Fitting a minibinder to a transketolase-like domain

A glycine in a helix has no side chain to offer a partner, so a binder must lie close against the backbone. This site, on a transketolase-like pyrimidine-binding domain-containing protein from Actinomycetes, mixes such glycines with small hydrophobic residues and a polar rim. The problem is to cover the shallow surface while satisfying the polar groups around it.

The target sequence: MLDHVWEHRSVLSGRDAYASALLALGRADPLLACLSAGTDLEAEFAAELPRQYVDLGLAEQNLIGVAAGMTVAARPVFASGLSPFAVGRAFEQIRTGVAGADLPVKIVGAYAGFSAGSEGPAHHALEDLGALRMLPHMTVVAPADAWEAAQATVALARTPGPAYLRLGGPATPSPYAERTPFVLGRARVLRAPGRVLFVATGPHPNLVAAEAAHELAARGVSAGHVNVHTVKPLDRDTLLAASARAEVVVTIEDHRAVGGLGSAVCEVLAEAGGPRVRRIGVPDVHVDLVGSERYLLGRAGITVRNAVAQALDVVG

The starting binder, 67 residues with two helices facing the site: MTKDEIIYSIQLETLKNLKALYEEIDAYPAGALAEEKEKALRKPRRAIEIVEGIIRILERRFREAAS

Backbone model:
């Protein structure tokens, strides 16, 4: 399974990689349970391992309630749905019934950010990182590609306690040229630190960060790049080391600029006396647009041009 | 409260919500839509069975802890 995902890491979606990893885990562990809010995300799991699968259909509040109860007899319990609904509709059940009770429920949100943008504003998942990182015990992961999505699935299955796995839509290019171990809670330095540090989470923000760092280097401005696949717990040591000589840290996320990755980075750097932070994410306005993910990212300023501009405003 | 007591409270509320949904669907006069009604009842029915099983497990644990 993992060799196949590595070989196809730029053509498999994070959702496909998750589903493949979950099936492999379910084959190996009959106590693993998978619950779905009526998506076909785990269709092969459901067909092959029907005794470990429950399709709960509607009402994500009931999805989370049943998942919490199933931890009495099953471990871990993966509960999947569309990100805006799995998190937004069920937040109270997650807060009290999963996070507060420190239960091994792994919440999987598909089509996060703008990746279901053609479905309209109700399908945007722009608040999920902020909402869930506030909750006690919660591990929050946003993989950058299919390779990380598969490895995060395996890692979260082995981690005690609650988790959120944030998955996008279509496949995106992998940022990895070399196969290295995935370590939950450890950020990945993809480009050596410089006067600017880009810190990104998720697929498209990491592509923006990589290209922005390359463009700044071509202009004579040294710029590093850190991929934060684990938003909580945040890898403070890597962030502090990578930003130690930076004049600015620019965070990038396909999430509200408030509450998510940028806020988590500000918390660490402000307490340590680190460099100033410029946050790139969705501005504090209601997004009432329909369009492709690329179009919506562009309208939100999640772009190479803006990342370069934010950095040059400080260093230039 | 213990972890089992918290889960139990969640299951009682979940069961109440699932039964209310089931009863609303079950009360719908089916007529020509009998097949659609049965499909709509299948998932709530299975969820109720699961939750009731979990409640029974927890109630047994509470009785054993009290002895």
């Amino acid at each position: 399974m993992l060799d196949h995902v590595w070989e196809h890491r730029s053509v498999l979606s994070g959702r496909d990689a998750y589903a493949s990893a979950l099936l492999a885990l379910g084959r190996a562990d009959p106590l693993l349970a998978c619950l779905s809010a009526g998506t076909d995300l785990e269709a092969e799991f459901a067909a092959e391992l029907p005794r470990q699968y429950v399709d709960l259909g509607l009402a994500e509040q009931n999805l989370i309630g049943v998942a919490a109860g199933m931890t009495v007899a099953a471990r871990p319990v993966f509960a999947s749905g569309l990100s805006p609904f799995a998190v937004g509709r069920a937040f109270e059940q997650i807060r009290t019934g999963v996070a507060g009770a420190d239960l091994p429920v792994k919440i999987v949100g598909a089509y996060a950010g703008f990746s279901a943008g053609s479905e309209g504003p109700a399908h945007h998942a722009l608040e999920d990182l902020g909402a869930l990182r506030m909750l006690p015990h919660m591990t929050v992961v946003a993989p950058a590609d299919a390779w990380e999505a598969a490895q995060a699935t395996v890692a979260l299955a082995r981690t005690p306690g609650p988790a959120y796995l944030r998955l996008g839509g279509p496949a995106t290019p992998s940022p990895y040229a070399e196969r290295t171990p995935f370590v939950l809670g450890r950020a990945r330095v993809l480009r050596a630190p410089g006067r600017v540090l880009f810190v990104a989470t998720g697929p498209h923000p990491n592509l923006v960060a990589a290209e922005a760092a390359h463009e700044l280097a071509a202009r004579g401005v040294s710029a590093g790049h850190v991929n934060v696949h684990t938003v909580k717990p945040l890898d403070r040591d890597t962030l502090l080391a990578a930003s130690a000589r930076a004049e600015v840290v620019v965070t990038i996320e396909d999430h509200r600029a408030v509450g998510g990755l940028g806020s988590a980075v500000c918390e660490v750097l402000a307490e340590a006396g680190g460099p100033r932070v410029r946050r790139i994410g969705v501005p504090d306005v209601h997004v009432d647009l329909v369009g492709s993910e690329r179009y919506l990212l562009g309208r939100a300023g999640i772009t190479v041009r803006n990342a370069v501009a934010q950095a040059l405003d400080v260093v230039g | 409260m213990t972890k089992d007591e918290i889960i139990y409270s969640i299951q009682l509320e979940t069961l109440k919500n699932l039964k209310a949904l089931y009863e609303e669907i079950d009360a719908y006069p089916a007529g020509a839509l009998a097949e659609e009604k049965e499909k709509a009842l299948r998932k709530p029915r299975r969820a109720i069975e699961i939750v009731e099983g979990i409640i029974r497990i927890l109630e047994r644990r509470f009785r054993e802890a009290a002895s």

All structures and outcomes here are computed, and no experiment backs them. Each mutant is compared with the template, the best design so far, and mutations always refer to the binder.

What does A32L do in the binder's loop? The mutant is inferior by the score. A32 has no steady contact with the target, yet with leucine the binder cannot be placed reliably. The contacts do not explain why.

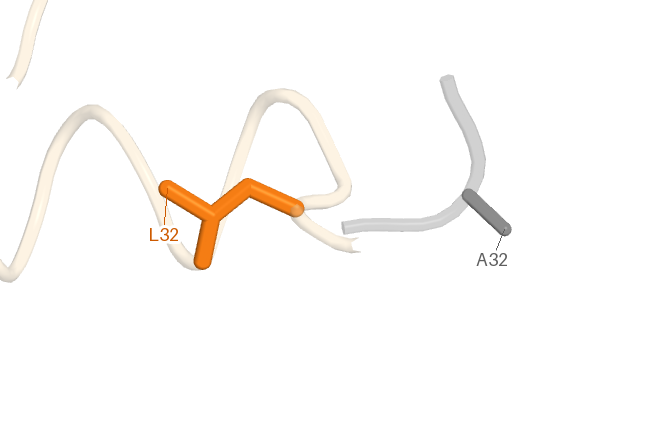
A32L overlaid on the earlier pose, with the old side chain gray, the new one orange and no target residue (blue in other close-ups) near enough to draw. Throughout, dashed lines are the polar contacts of just the one model drawn; only those that persist from model to model count as bonds in the text.

How about L18F in the first helix with I50V in the second? By the score, this pair is inferior. L18 rests against target N62, and I50 against target V54 and M70, whereas the mutant's placement is uncertain. The ring may crowd one spot, or valine may underfill the other.

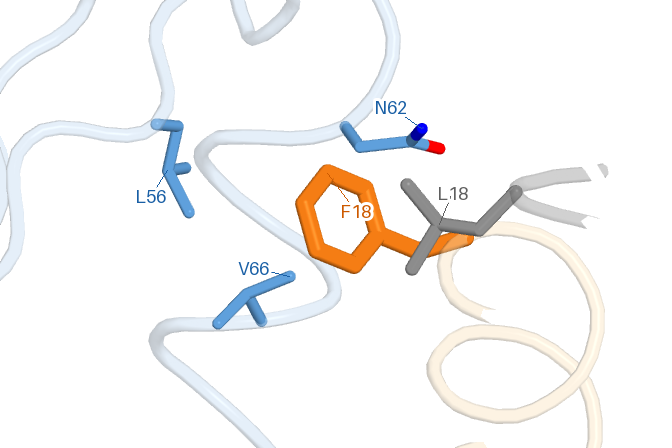
L18F beside target L56, N62 and V66.

What follows from Q11L and E38A, one in each helix? The mutant is superior by the score and becomes the template. Leucine gives up Q11's hydrogen bond to the backbone of target G65 but still covers target G69. Binder I6 and I10 gain contacts with target A101 and G65 respectively, while binder I57 loses target V72. Position 38 has no steady contact either way, and neither mutation can be credited alone.

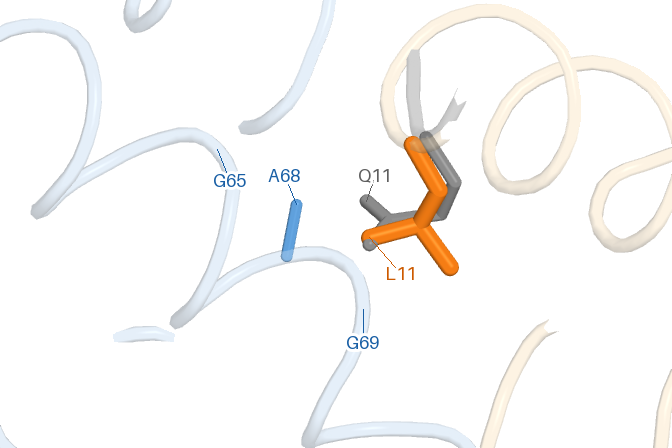
Q11L beside target G65, A68 and G69.

What happens with K3M near the N-terminus and K43R in the second helix? The result is inferior by the score. Arginine keeps the salt bridge to target D55 and also reaches target G57. Methionine touches target L103 but cannot make K3's hydrogen bond to the backbone of target A101, and binder I6 loses that alanine too. The loosening at this end is a plausible cause.

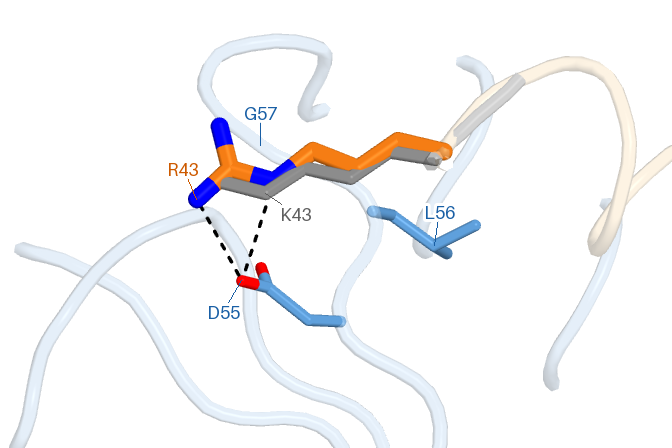
K43R beside target D55, L56 and G57.

Where do T14V, I54T and R61N lead? They give a far inferior mutant by the score, with no dependable pose. In the template, T14 lies on target G65, R61 grazes target V72, and I54 covers target G69, M70 and V72. A smaller, polar threonine could suit that greasy patch poorly, though the other mutations may share the blame.

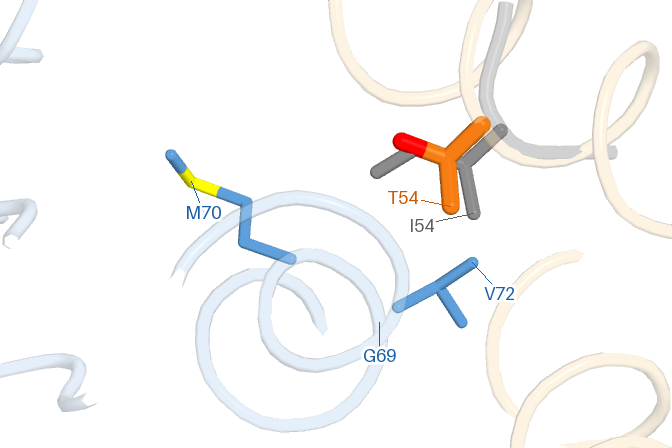
I54T beside target G69, M70 and V72.

And A40E alone, in the second helix? This mutant is far superior by the score and takes over as the template. Neither alanine nor glutamate shows a steady target contact here, so the contacts leave the gain unexplained.

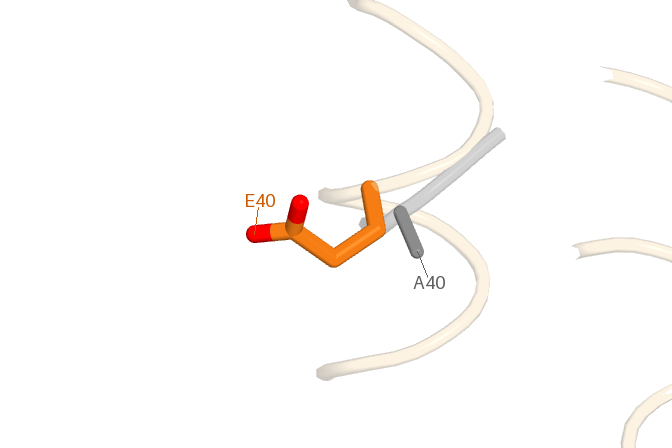
A40E, with no target residue near enough to draw.

What does I10M change in the first helix? The score is about level, and the template stays. Isoleucine meets target G65, A68 and G97, while the longer, flexible methionine trades A68 for target Q93, apparently an even exchange.

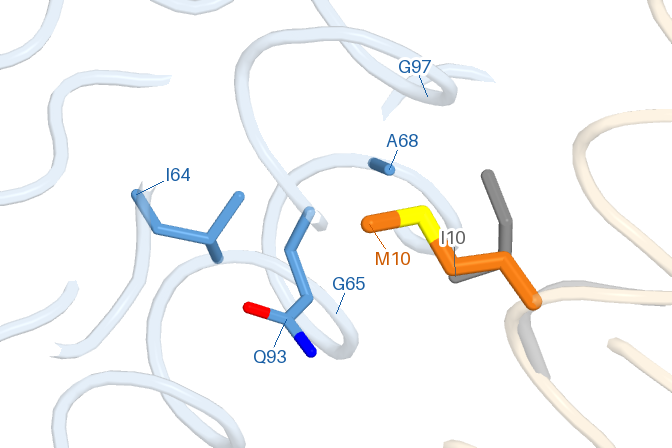
I10M beside target G65, A68, Q93 and G97.

What if L11Q restores the original glutamine? The mutant is far inferior by the score. Leucine's contact with target G69 gives way to an uncertain pose. This template clearly prefers leucine, although glutamine sat in the starting interface, so the preference may depend on the surrounding sequence.

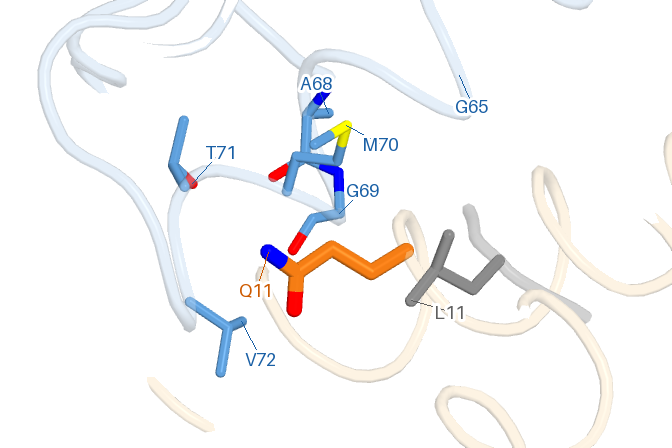
L11Q overlaid on the earlier pose, near target G65, A68 and G69.

How does P44L fare in the second helix? It is superior by the score and is carried forward. Proline has no steady target contact, and leucine only brushes target A59. Elsewhere, binder L21 gains target A59 and binder V51 gains target V66. Proline lacks the amide hydrogen that helices use, so removing it may let this helix settle differently.

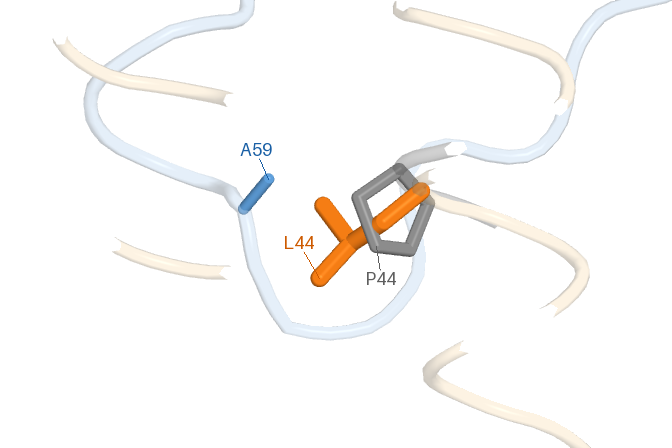
P44L beside target A59.

What does I10M do on this template? The score again hardly moves, and isoleucine stays. Methionine keeps target G97 and exchanges target G65 for A68 and Q93. The position seems to accept either aliphatic shape.

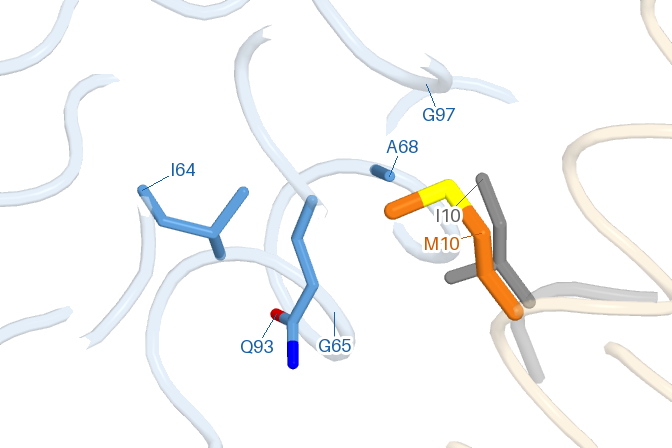
I10M among target I64, G65, A68, Q93 and G97.

What comes of combining L18H, E40A and A47L? By the score the mutant is far inferior, and its pose is unresolved. It replaces L18 on target N62 and enlarges A47, which skims target L56. It also removes E40, which in this template lies against target L58 and hydrogen bonds to its backbone. That loss fits the earlier gain from A40E, but any of the mutations could contribute.

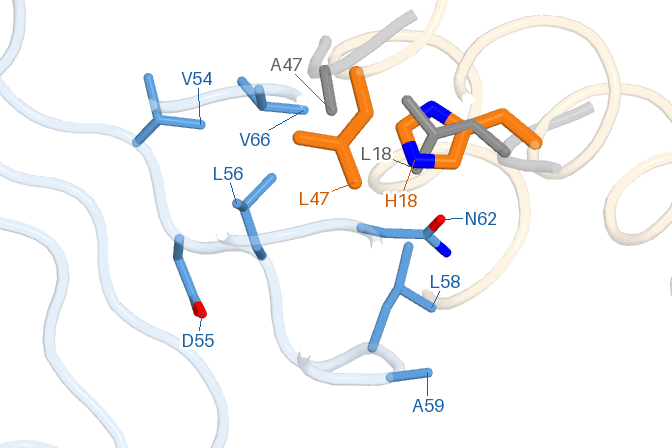
L18H and A47L near target V54, L56, N62 and V66.

How do T14R and N17S, a helical turn apart, work out? They are far inferior by the score. Arginine extends from threonine's spot on target G65 to target Q61 and N62. Both new residues hydrogen bond to N62, which N17 only grazes, but binder L21 loses target A59. Added contacts are no guarantee, and arginine may be too bulky this close to the target helix.

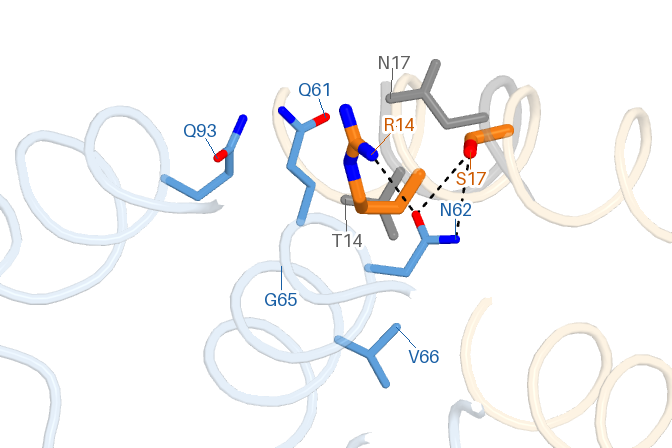
T14R and N17S near target Q61, N62 and G65.

What about I10M, L11Q and N17S together in the first helix? The combination is superior by the score and becomes the template. M10 reaches target A68, Q93 and G97, Q11 covers target G69 and bonds to the G65 backbone, and S17 bonds to target N62. Binder K3 gains target L103, while binder V51 and I54 lose target V66 and M70 respectively.

Earlier, these mutations were neutral, harmful or part of an inferior pair. Perhaps methionine, serine or the inherited L44 helps seat the helix so that glutamine can make its bond. The result also points to T14R as the likelier problem in the previous mutant.

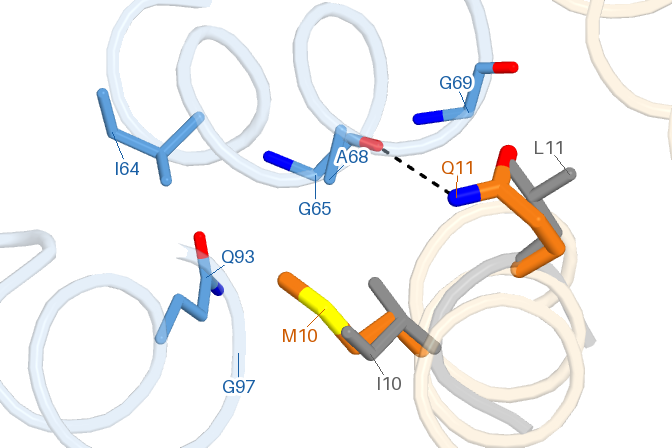
I10M and L11Q near target G65, A68, G69, Q93 and G97.

What is the effect of E40F, R46H and I57T, all in the second helix? The score marks this mutant as inferior. Phenylalanine spreads over target G57, L58 and A59 but cannot keep glutamate's hydrogen bond. Histidine loses R46's bond to the backbone of target Y53, and position 57 still just skims target V72. The extra packing seems a poor trade for those polar links.

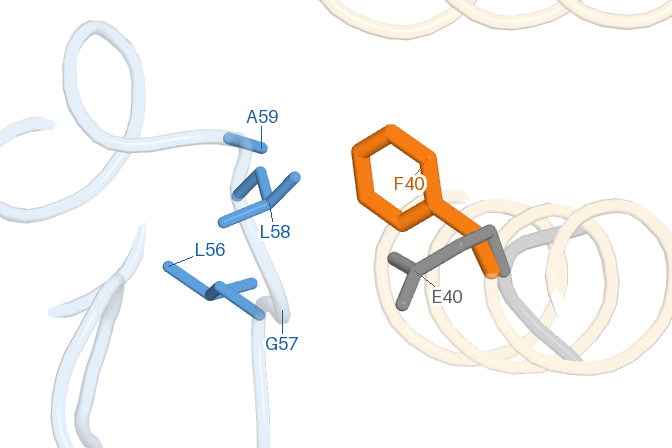
E40F beside target G57, L58 and A59.

How does I54H compare? It roughly ties by the score, so the template is kept. Histidine holds target G69 and exchanges target V72 for M70, while binder R61 gains a hydrogen bond to the V72 backbone. Polarity alone is therefore unlikely to explain the earlier result with threonine, and size may matter more.

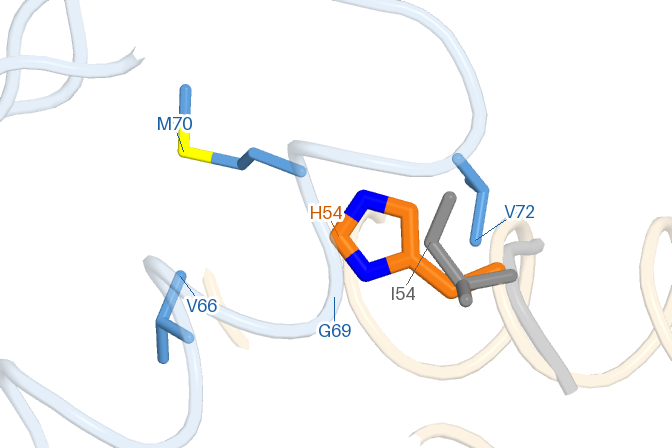
I54H beside target G69, M70 and V72.

What do I7T, M10F and Q11H do to the first helix? The mutant is far inferior by the score and has no trustworthy pose. It alters I7 on target V72 and L103, M10 on target A68, Q93 and G97, and Q11 on target G65 and G69. Shrinking a hydrophobic anchor or forcing rings against the glycines could each be responsible.

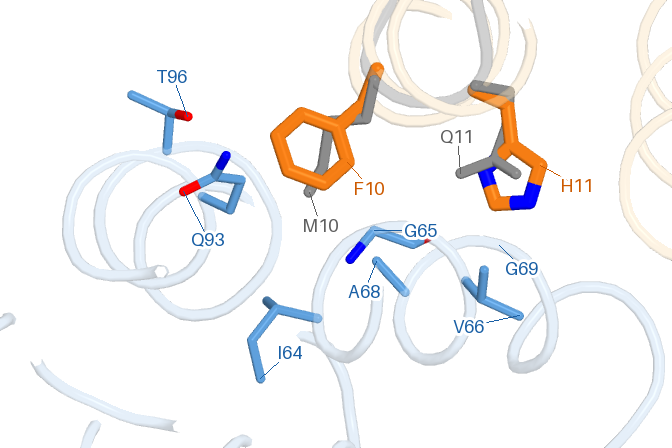
M10F and Q11H near target G65, A68, G69 and Q93.

The best design overall carries I10M, N17S, E38A, A40E and P44L, with glutamine back at position 11. It is far superior to the start by the score, and its interface is predicted with confidence.

Its sequence: MTKDEIIYSMQLETLKSLKALYEEIDAYPAGALAEEKAKELRKLRRAIEIVEGIIRILERRFREAAS

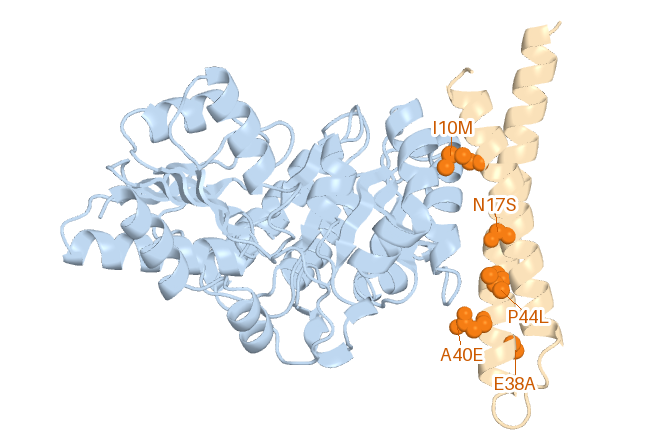
The final complex, with the target pale blue, the binder pale orange and side chains that differ from the start as orange spheres.

The predictions favor a first helix that lies close along the target's glycines, with isoleucine or methionine at binder position 10 and a compact residue such as threonine at 14. Position 11 takes leucine or glutamine depending on context, with glutamine favored alongside M10 and S17. Binder I7, I50, I54 and L58 cover the target's hydrophobic side at V54, V72 and L103, although 54 also tolerates histidine. Binder L18 and L21 rest on target N62 and A59.

Around the rim, the favored polar pairs, binder first, are S17 with N62, K43 with D55, R46 with the Y53 backbone and, best supported, E40 with the L58 backbone. Leucine is preferred to proline at 44. The predictions argue against leucine at 32 and, on evidence from combined mutations only, against rings at 10, 11 and 18, arginine at 14, smaller side chains at 7, 50 and 54, and giving up the rim's hydrogen bonds for extra packing.